# Questions for a nanobody facing ADP-ribosyl-(Dinitrogen reductase) hydrolase

The target is ADP-ribosyl-(Dinitrogen reductase) hydrolase from Pseudomonadota, possibly one domain of it.

Target sequence: MAIIISPGIAKKLAEKHGVRPEEVGQCFANRTGKYLLDTRAKHLTNPITRWFISETDQGRKLKVAFIPEGGDTFIRSAFEPDTNEISIYSKYGT

Starting nanobody sequence: QVQLQESGGGLVQAGGSLRLSCAASGSISSSSGMGWYRQAPGKQREFVAISVGRFTSYAGSVKGRFTISRDNAKNTVYLQMNSLEPEDTAVYYCNVAQDDTDYWGQGTQVTVSA

Folding the sequences together gives this model.
Amino acid sequence: MAIIISPGIAKKLAEKHGVRPEEVGQCFANRTGKYLLDTRAKHLTNPITRWFISETDQGRKLKVAFIPEGGDTFIRSAFEPDTNEISIYSKYGT
Amino acid sequence: QVQLQESGGGLVQAGGSLRLSCAASGSISSSSGMGWYRQAPGKQREFVAISVGRFTSYAGSVKGRFTISRDNAKNTVYLQMNSLEPEDTAVYYCNVAQDDTDYWGQGTQVTVSA
């Protein structure tokens, strides 16, 4: 299983969110909760996007969104979650 | 492993209705999504509807006409398709989204004639 971050996504993560590719990998390695499905009407994908909240090795909390395909993991976004997103994950993802 | 079997497809005139069913065998978690996608000739497969717990979501093109429902005791998902249009013609695929894995049925043909 490979984590795939396209150049466009990597640029957005760096510029918009200050997130490095290494931090995304750490979030997958450090995950203790479930993958949740992104059912929001404006974010429907094929296959449906998964998301989770985890921490980097330095304790930074990130929401990571991805599409699994062909045994690989295609990153859609990663950023520090707001309090609503943390609450949802605590309720449904743990 | 999850195995899926669709049924309920067929030929219907525009304005008509069909109900698709998809029975899943194997272990399905309560947090998994069960849903429907469709693929028309020459097009990419597209999302139609999904049920996850108490939440449902629909593609804009089918919202208000299609209704997804789920019977967790039978591991079965349904798609009630009303007010069908020729543009709804496609092979409809059942999907289970569980963890980082997607399971797919063989598809059932829906054909809507003018």

Every structure and binding outcome described here was computed by a structure prediction model; none was measured. Numbering runs sequentially along each chain, not by an antibody scheme.

## S29->D + S31->V + G53->L + F55->L

Problem: Two mutations fall in CDR1 and two in CDR2. Is predicted binding to the target preserved in the S29->D + S31->V + G53->L + F55->L variant?

Solution: Preserved and improved, by prediction, so all four mutations carry forward. S31 only brushes the target's K34, while V31 rests against the target's L36 and Y92. F55 leans on Y92 at the start; L55 does not, and L53 takes over that contact. Residue 29 touches nothing steadily either way. Nonpolar V31 and L53 probably suit this greasy, aromatic patch, but the four arrive together, so none earns the credit alone.

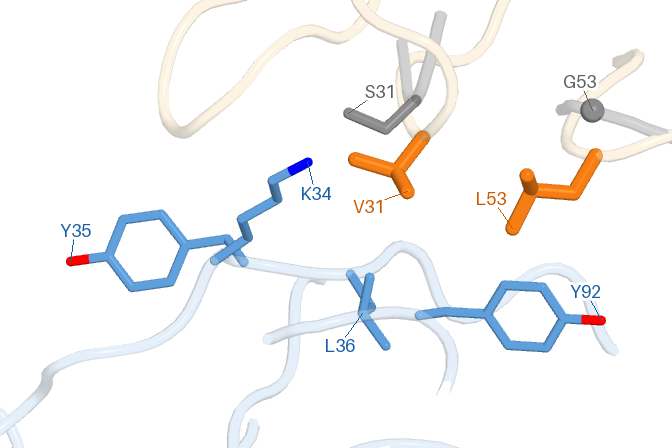
Close-up of S31->V and G53->L near the target's K34, Y35, L36 and Y92, with the old side chains gray, the new ones orange and the target's residues blue. Throughout, dashed lines are the polar contacts of just the one model drawn; only those that persist from model to model count as bonds in the text.

## G33->Y + L53->V + T101->S + D102->E

Problem: One mutation is in CDR1, one in CDR2 and two are in CDR3. Could G33->Y + L53->V + T101->S + D102->E give the binder a tighter predicted hold on the target?

Solution: No, a much looser hold is predicted, and the working design stays as it was. In that design L53 touches the target's Y92, T101 makes a backbone H-bond to R50, and D102 meets P47 and forms a salt bridge with R50. The model finds no reliable placement for the variant, so its new contacts cannot be read. E102 even keeps the negative charge. Which mutation does the harm remains open.

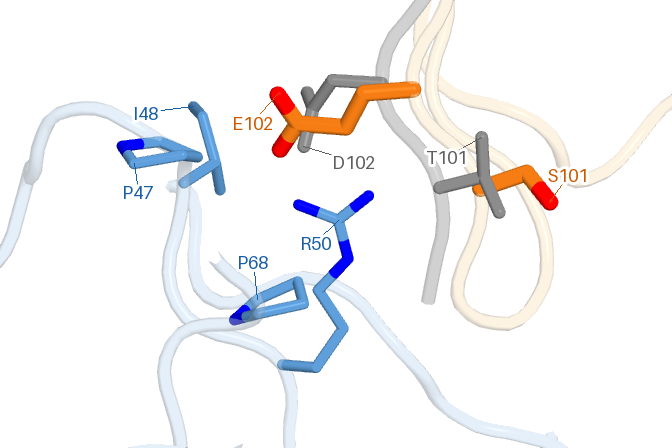
Close-up of D102->E and T101->S, with the variant laid onto the earlier design's pose, near the target's P47, I48, R50 and P68.

## G33->A + I50->L + Y58->P + D102->A

Problem: These mutations span all three CDRs. Is this a worse binder, by prediction, after G33->A + I50->L + Y58->P + D102->A than the working design is?

Solution: Yes, it is predicted to bind far worse, and none of the four is kept. Before the change, I50 sits against the target's T39 and I48, D102 holds its salt bridge with R50, and G33 and Y58 make only slight contact with L37 and L44. Afterward no trustworthy pose remains. A102 has no charge to offer R50, which may contribute, but the group cannot be untangled.

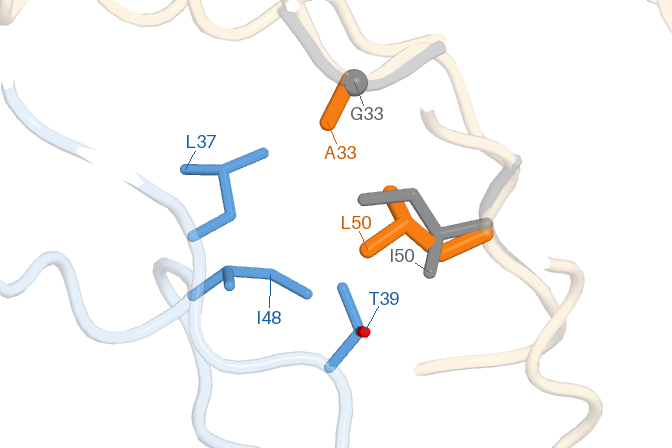
Close-up of I50->L and G33->A, with the variant laid onto the earlier design's pose, near the target's L37, T39 and I48.

## A97->N

Problem: Residue 97 lies in CDR3. Is the A97->N variant predicted to be worse at binding the target than the working design?

Solution: Yes, it is far worse by prediction, and A97 stays. The small, nonpolar A97 touches the target's L37. With N97 the model no longer places the binder dependably. A polar amide is probably a poor partner for leucine, and this time the mutation stands alone, so the predicted loss belongs to it.

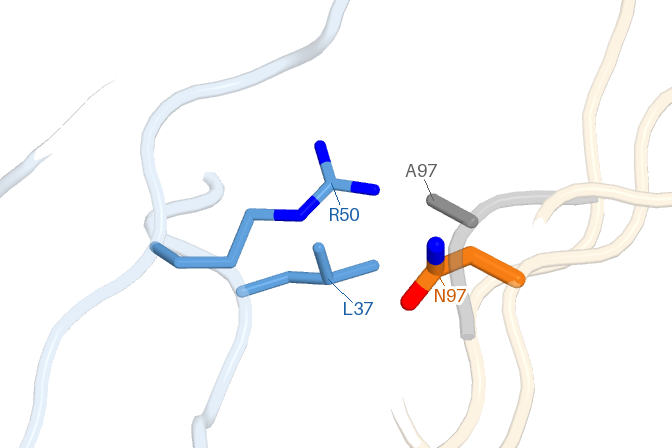
Close-up of A97->N near the target's L37 and R50.

## D99->G

Problem: Residue 99 is also in CDR3. Would D99->G tighten or loosen the predicted grip on the target?

Solution: Tighten it, according to the prediction, and G99 joins the working design. Yet the listed contact is the same before and after: the backbone of residue 99 H-bonds to the target's R50. The aspartate side chain is evidently not needed for that bond, but the contacts do not explain why removing it helps.

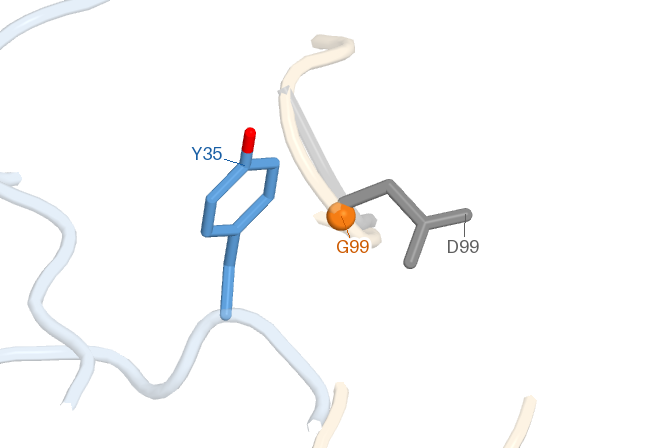
Close-up of D99->G near the target's Y35.

## V52->I

Problem: Residue 52 belongs to CDR2, and isoleucine is just one carbon larger than valine. Is predicted binding to the target preserved in the V52->I variant?

Solution: No, it's reduced in the prediction, so V52 stays. I52 touches the target's L37 as well as T39, where V52 meets T39 alone. Nearby, though, F47 loses its contact with the target's I48, and I50 loses T39. The extra bulk may be crowding its neighbors, giving up more than it gains.

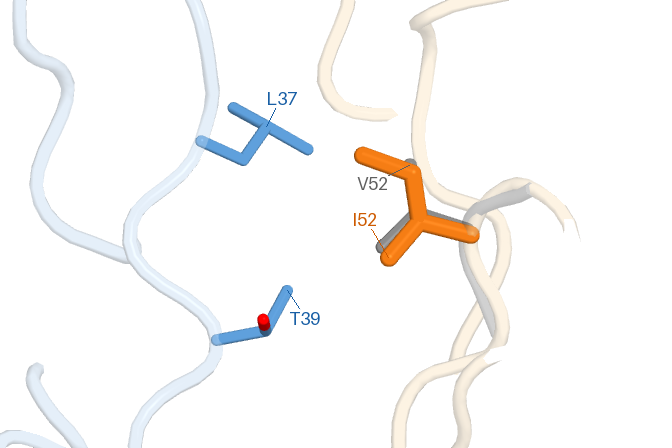
Close-up of V52->I near the target's L37 and T39.

## G99->P

Problem: Back in CDR3, could G99->P give the binder a tighter predicted hold on the target?

Solution: No, the predicted hold is much looser, and G99 remains. P99 keeps the backbone H-bond to the target's R50 and adds contact with Y35. The binder's Y37 and Q98 gain H-bonds too. But V31 lets go of Y92, F47 of I48, and I50 of T39. Those nonpolar losses may outweigh the gains, a reminder that a longer contact list need not mean a better predicted binder.

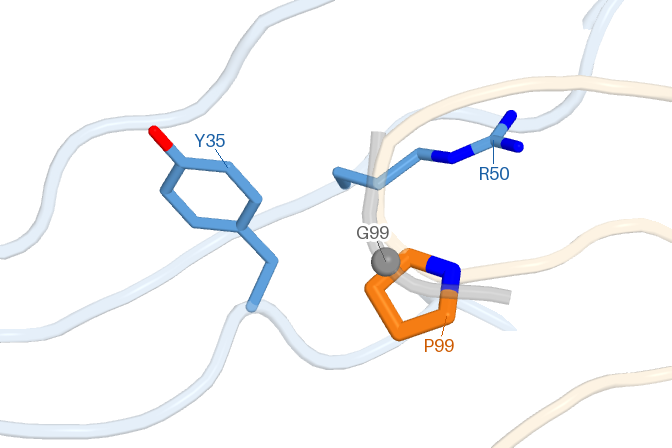
Close-up of G99->P near the target's Y35 and R50.

## S57->T

Problem: Residue 57 is in CDR2, and threonine keeps serine's hydroxyl while adding a methyl. Is this a worse binder, by prediction, after S57->T than the working design is?

Solution: No, it is predicted to bind better, and T57 is carried forward. Both side chains H-bond to the backbone of the target's T39. S57 also rests on T39, whereas T57 reaches A41 and L44. The added methyl probably suits those nonpolar residues. The gain comes despite F47 losing I48 and D102 losing P47.

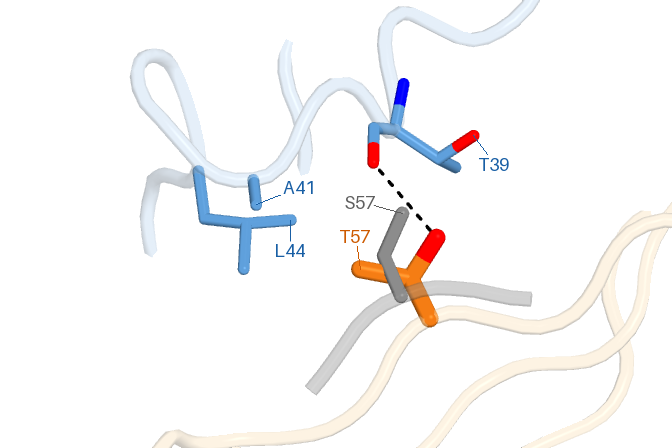
Close-up of S57->T near the target's T39, A41 and L44.

## I50->W

Problem: What if a CDR2 isoleucine becomes a large aromatic? Is the I50->W variant predicted to be worse at binding the target than the working design?

Solution: Yes, it is far worse by prediction, and I50 stays. I50 touches both T39 and I48 of the target; W50 keeps only I48. Elsewhere Y37 gains an H-bond to the backbone of T45, and D102 regains P47, without rescuing the prediction. Tryptophan is probably too bulky here.

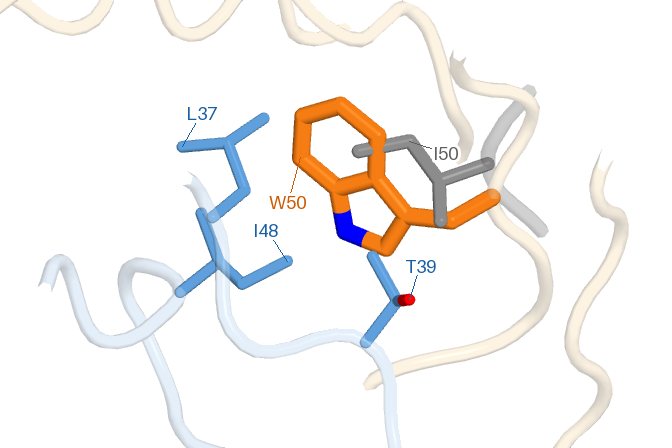
Close-up of I50->W near the target's L37, T39 and I48.

## A97->M

Problem: Asparagine at 97 is polar; methionine is not. Would A97->M tighten or loosen the predicted grip on the target?

Solution: Loosen it, the prediction says, so A97 stays again. M97 touches the target's L37, I48 and R50, where A97 has L37 alone, and F47 regains I48. In exchange, Y37 loses N46 and T101 loses its backbone H-bond to R50. The longer side chain may be disturbing its surroundings: being nonpolar is not enough if size is also limited.

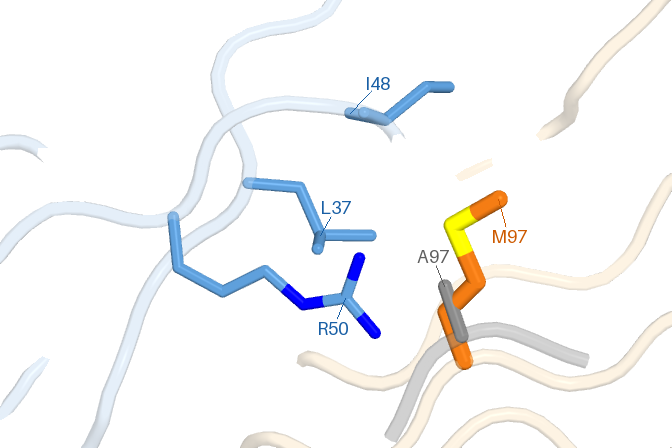
Close-up of A97->M near the target's L37, I48 and R50.

## I50->L + A97->W + G99->W + T101->Q

Problem: One CDR2 mutation joins three in CDR3. Is predicted binding to the target preserved in the I50->L + A97->W + G99->W + T101->Q variant?

Solution: No, it's greatly reduced in the prediction, and nothing is kept. The working design has I50 on the target's T39 and I48, A97 on L37, and backbone H-bonds from residues 99 and 101 to R50. The variant has no dependable pose to compare. Two tryptophans add much bulk to CDR3, a plausible problem, but blame cannot be divided among the four.

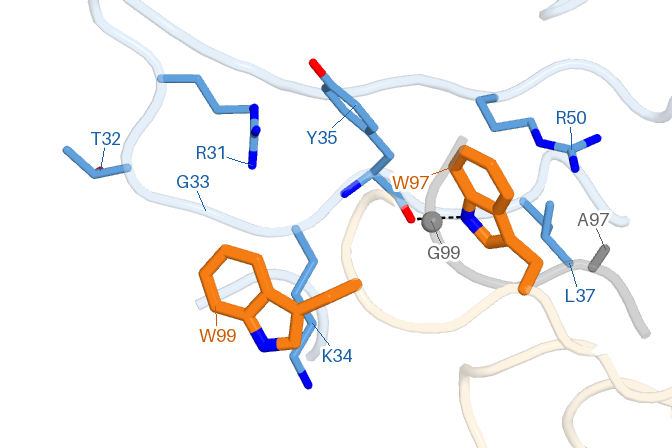
Close-up of G99->W and A97->W near the target's R31, T32, G33, K34, Y35, L37 and R50.

## G99->F

Problem: Could G99->F, one aromatic on its own in CDR3, give the binder a tighter predicted hold on the target?

Solution: No, the predicted hold stays similar, and the working design keeps G99. F99 retains the backbone H-bond to the target's R50, but its large side chain adds no listed contact. The binder's D29 gains a salt bridge with K34, with no clear predicted benefit. Bulk at 99 is evidently not always harmful.

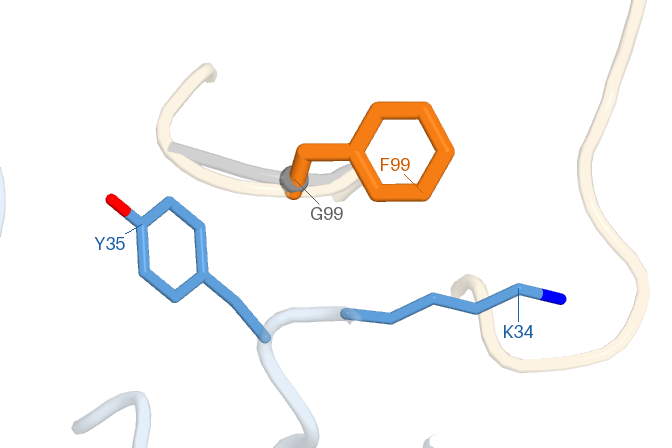
Close-up of G99->F near the target's K34 and Y35.

## V31->M + G99->A + D100->E + D102->Y

Problem: One mutation is in CDR1 and three are in CDR3. Is this a worse binder, by prediction, after V31->M + G99->A + D100->E + D102->Y than the working design is?

Solution: Yes, it is predicted to bind far worse, and all four are dropped. They replace V31, which touches the target's L36 and Y92; G99, with its backbone H-bond to R50; D100, which rests on Y35 and F66; and D102, which has the salt bridge with R50. No reliable pose emerges. Y102 lacks aspartate's charge, a possible factor, but not an isolated one.

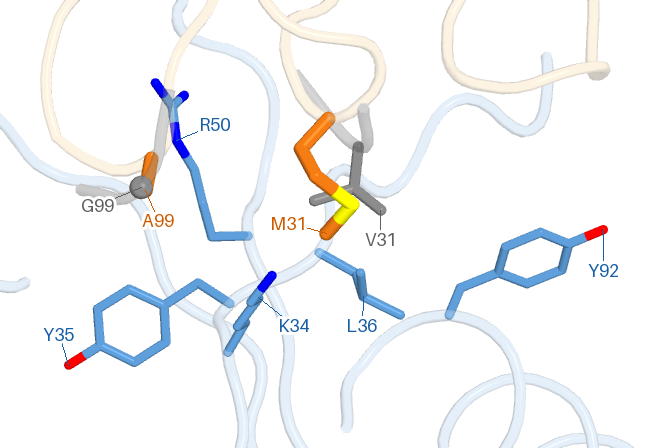
Close-up of V31->M and G99->A near the target's K34, Y35, L36, R50 and Y92.

## T101->A

Problem: T101 sits in CDR3 beside D102. Is the T101->A variant predicted to be worse at binding the target than the working design?

Solution: No, it is equivalent by prediction, and T101 stays in the working design. The H-bond to the target's R50 comes from the binder's backbone, and A101 still makes it. The threonine side chain therefore seems dispensable.

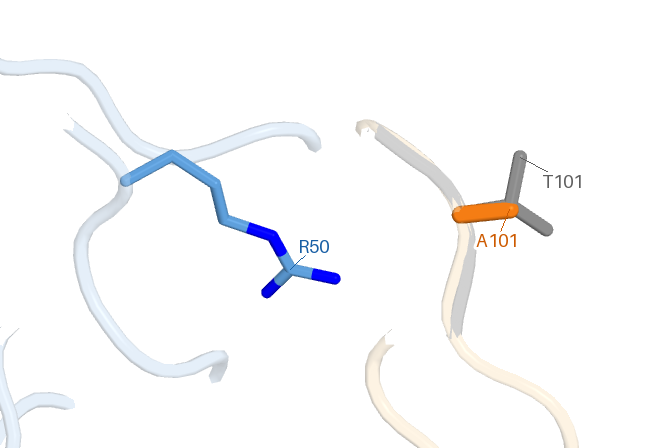
Close-up of T101->A near the target's R50.

## S32->G

Problem: In CDR1, would S32->G tighten or loosen the predicted grip on the target?

Solution: Neither, likely, says the prediction, and S32 is retained. Serine and glycine alike make only slight contact with the target's L37, so there is little to lose. D29 again gains a salt bridge with K34, again without a clear predicted gain.

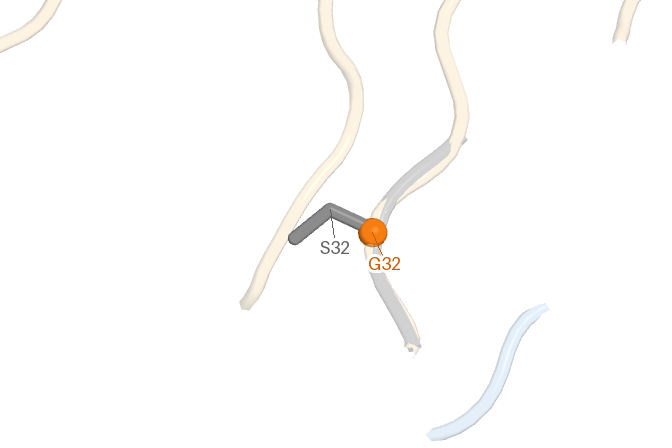
Close-up of S32->G, with no target residue close enough to be drawn.

## D102->V

Problem: D102 has so far changed only in company. Is predicted binding to the target preserved when D102->V is made alone?

Solution: No, it's greatly reduced in the prediction, and D102 stays. D102 forms a salt bridge with the target's R50; uncharged V102 cannot. Losing that charge pairing is the likely reason, although the variant has no dependable pose in which to check the rest.

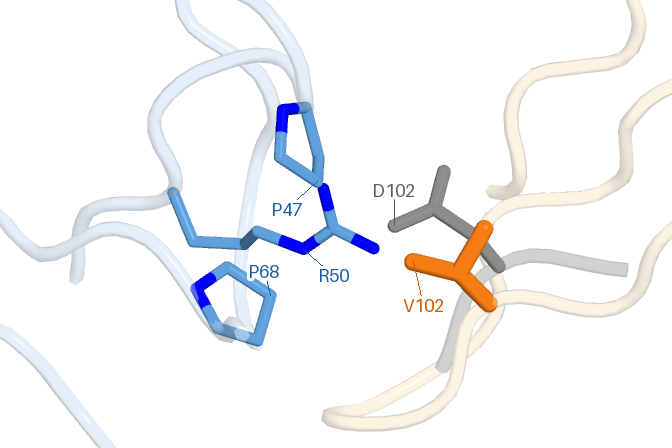
Close-up of D102->V near the target's P47, R50 and P68.

## G33->F + V52->L + T57->I + A97->Q

Problem: This variant again touches all three CDRs. Could G33->F + V52->L + T57->I + A97->Q give the binder a tighter predicted hold on the target?

Solution: No, a much looser hold is predicted, and none of the four is kept. The binder lands somewhere else: F33 meets the target's E22, L52 meets G25, I57 meets I3 and I5, and Q97 touches nothing steadily. I57 also lacks the hydroxyl with which T57 H-bonds to the backbone of T39. Which mutation drives the move is unclear.

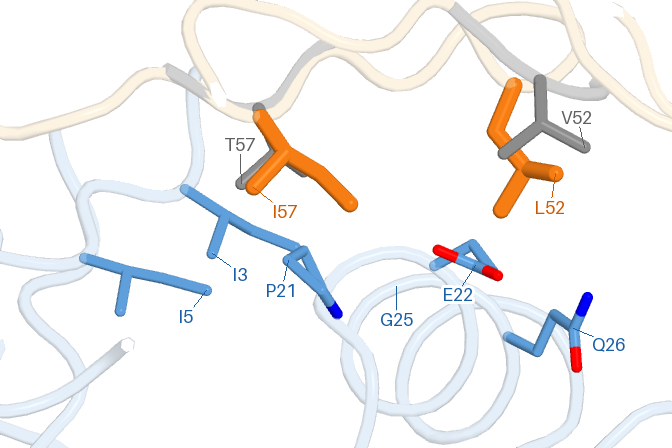
Close-up of T57->I and V52->L, with the old binder laid onto the new pose, near the target's I3, I5, P21, E22, G25 and Q26.

## The design that remains

The best design overall is the one that took in S57->T. It carries S29->D, S31->V, G53->L, F55->L, D99->G and S57->T, and is predicted to bind far better than the start.

Final nanobody sequence: QVQLQESGGGLVQAGGSLRLSCAASGSIDSVSGMGWYRQAPGKQREFVAISVLRLTTYAGSVKGRFTISRDNAKNTVYLQMNSLEPEDTAVYYCNVAQGDTDYWGQGTQVTVSA

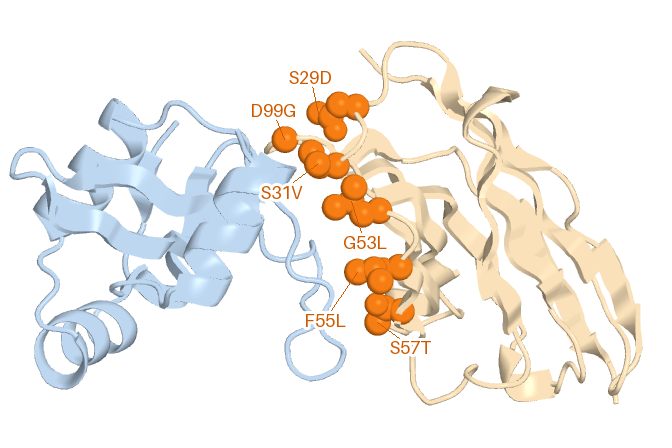
The whole final complex, with the target pale blue, the binder pale orange and the side chains that differ from the start as orange spheres.

## What this target wants from a binder

The predictions favor a nonpolar surface from CDR1 and CDR2. V31 and L53 meet the target's L36 and Y92, though their benefit was seen only as part of a group. I50 covers T39 and I48, and tryptophan there is predicted to be far worse. V52 seems close to the right size, since even isoleucine costs something. At 57, threonine is favored: a hydroxyl for the backbone of T39, and a methyl toward A41 and L44.

In CDR3, position 97 favors a small, nonpolar alanine against L37; asparagine and the longer methionine both lose ground. D102 should keep its negative charge for R50, although the failed group containing glutamate warns that charge alone may not suffice. Positions 99 and 101 reach R50 through their backbones, so their side chains look freer: glycine and phenylalanine score alike at 99, as do threonine and alanine at 101. Proline at 99 is the clear exception to avoid.

The framework residues Y37, R45 and F47 support the edge around L44 and N46, but were never changed, so their importance is untested. G33 was altered only within failing groups, which makes leaving it alone the cautious choice rather than a proven need.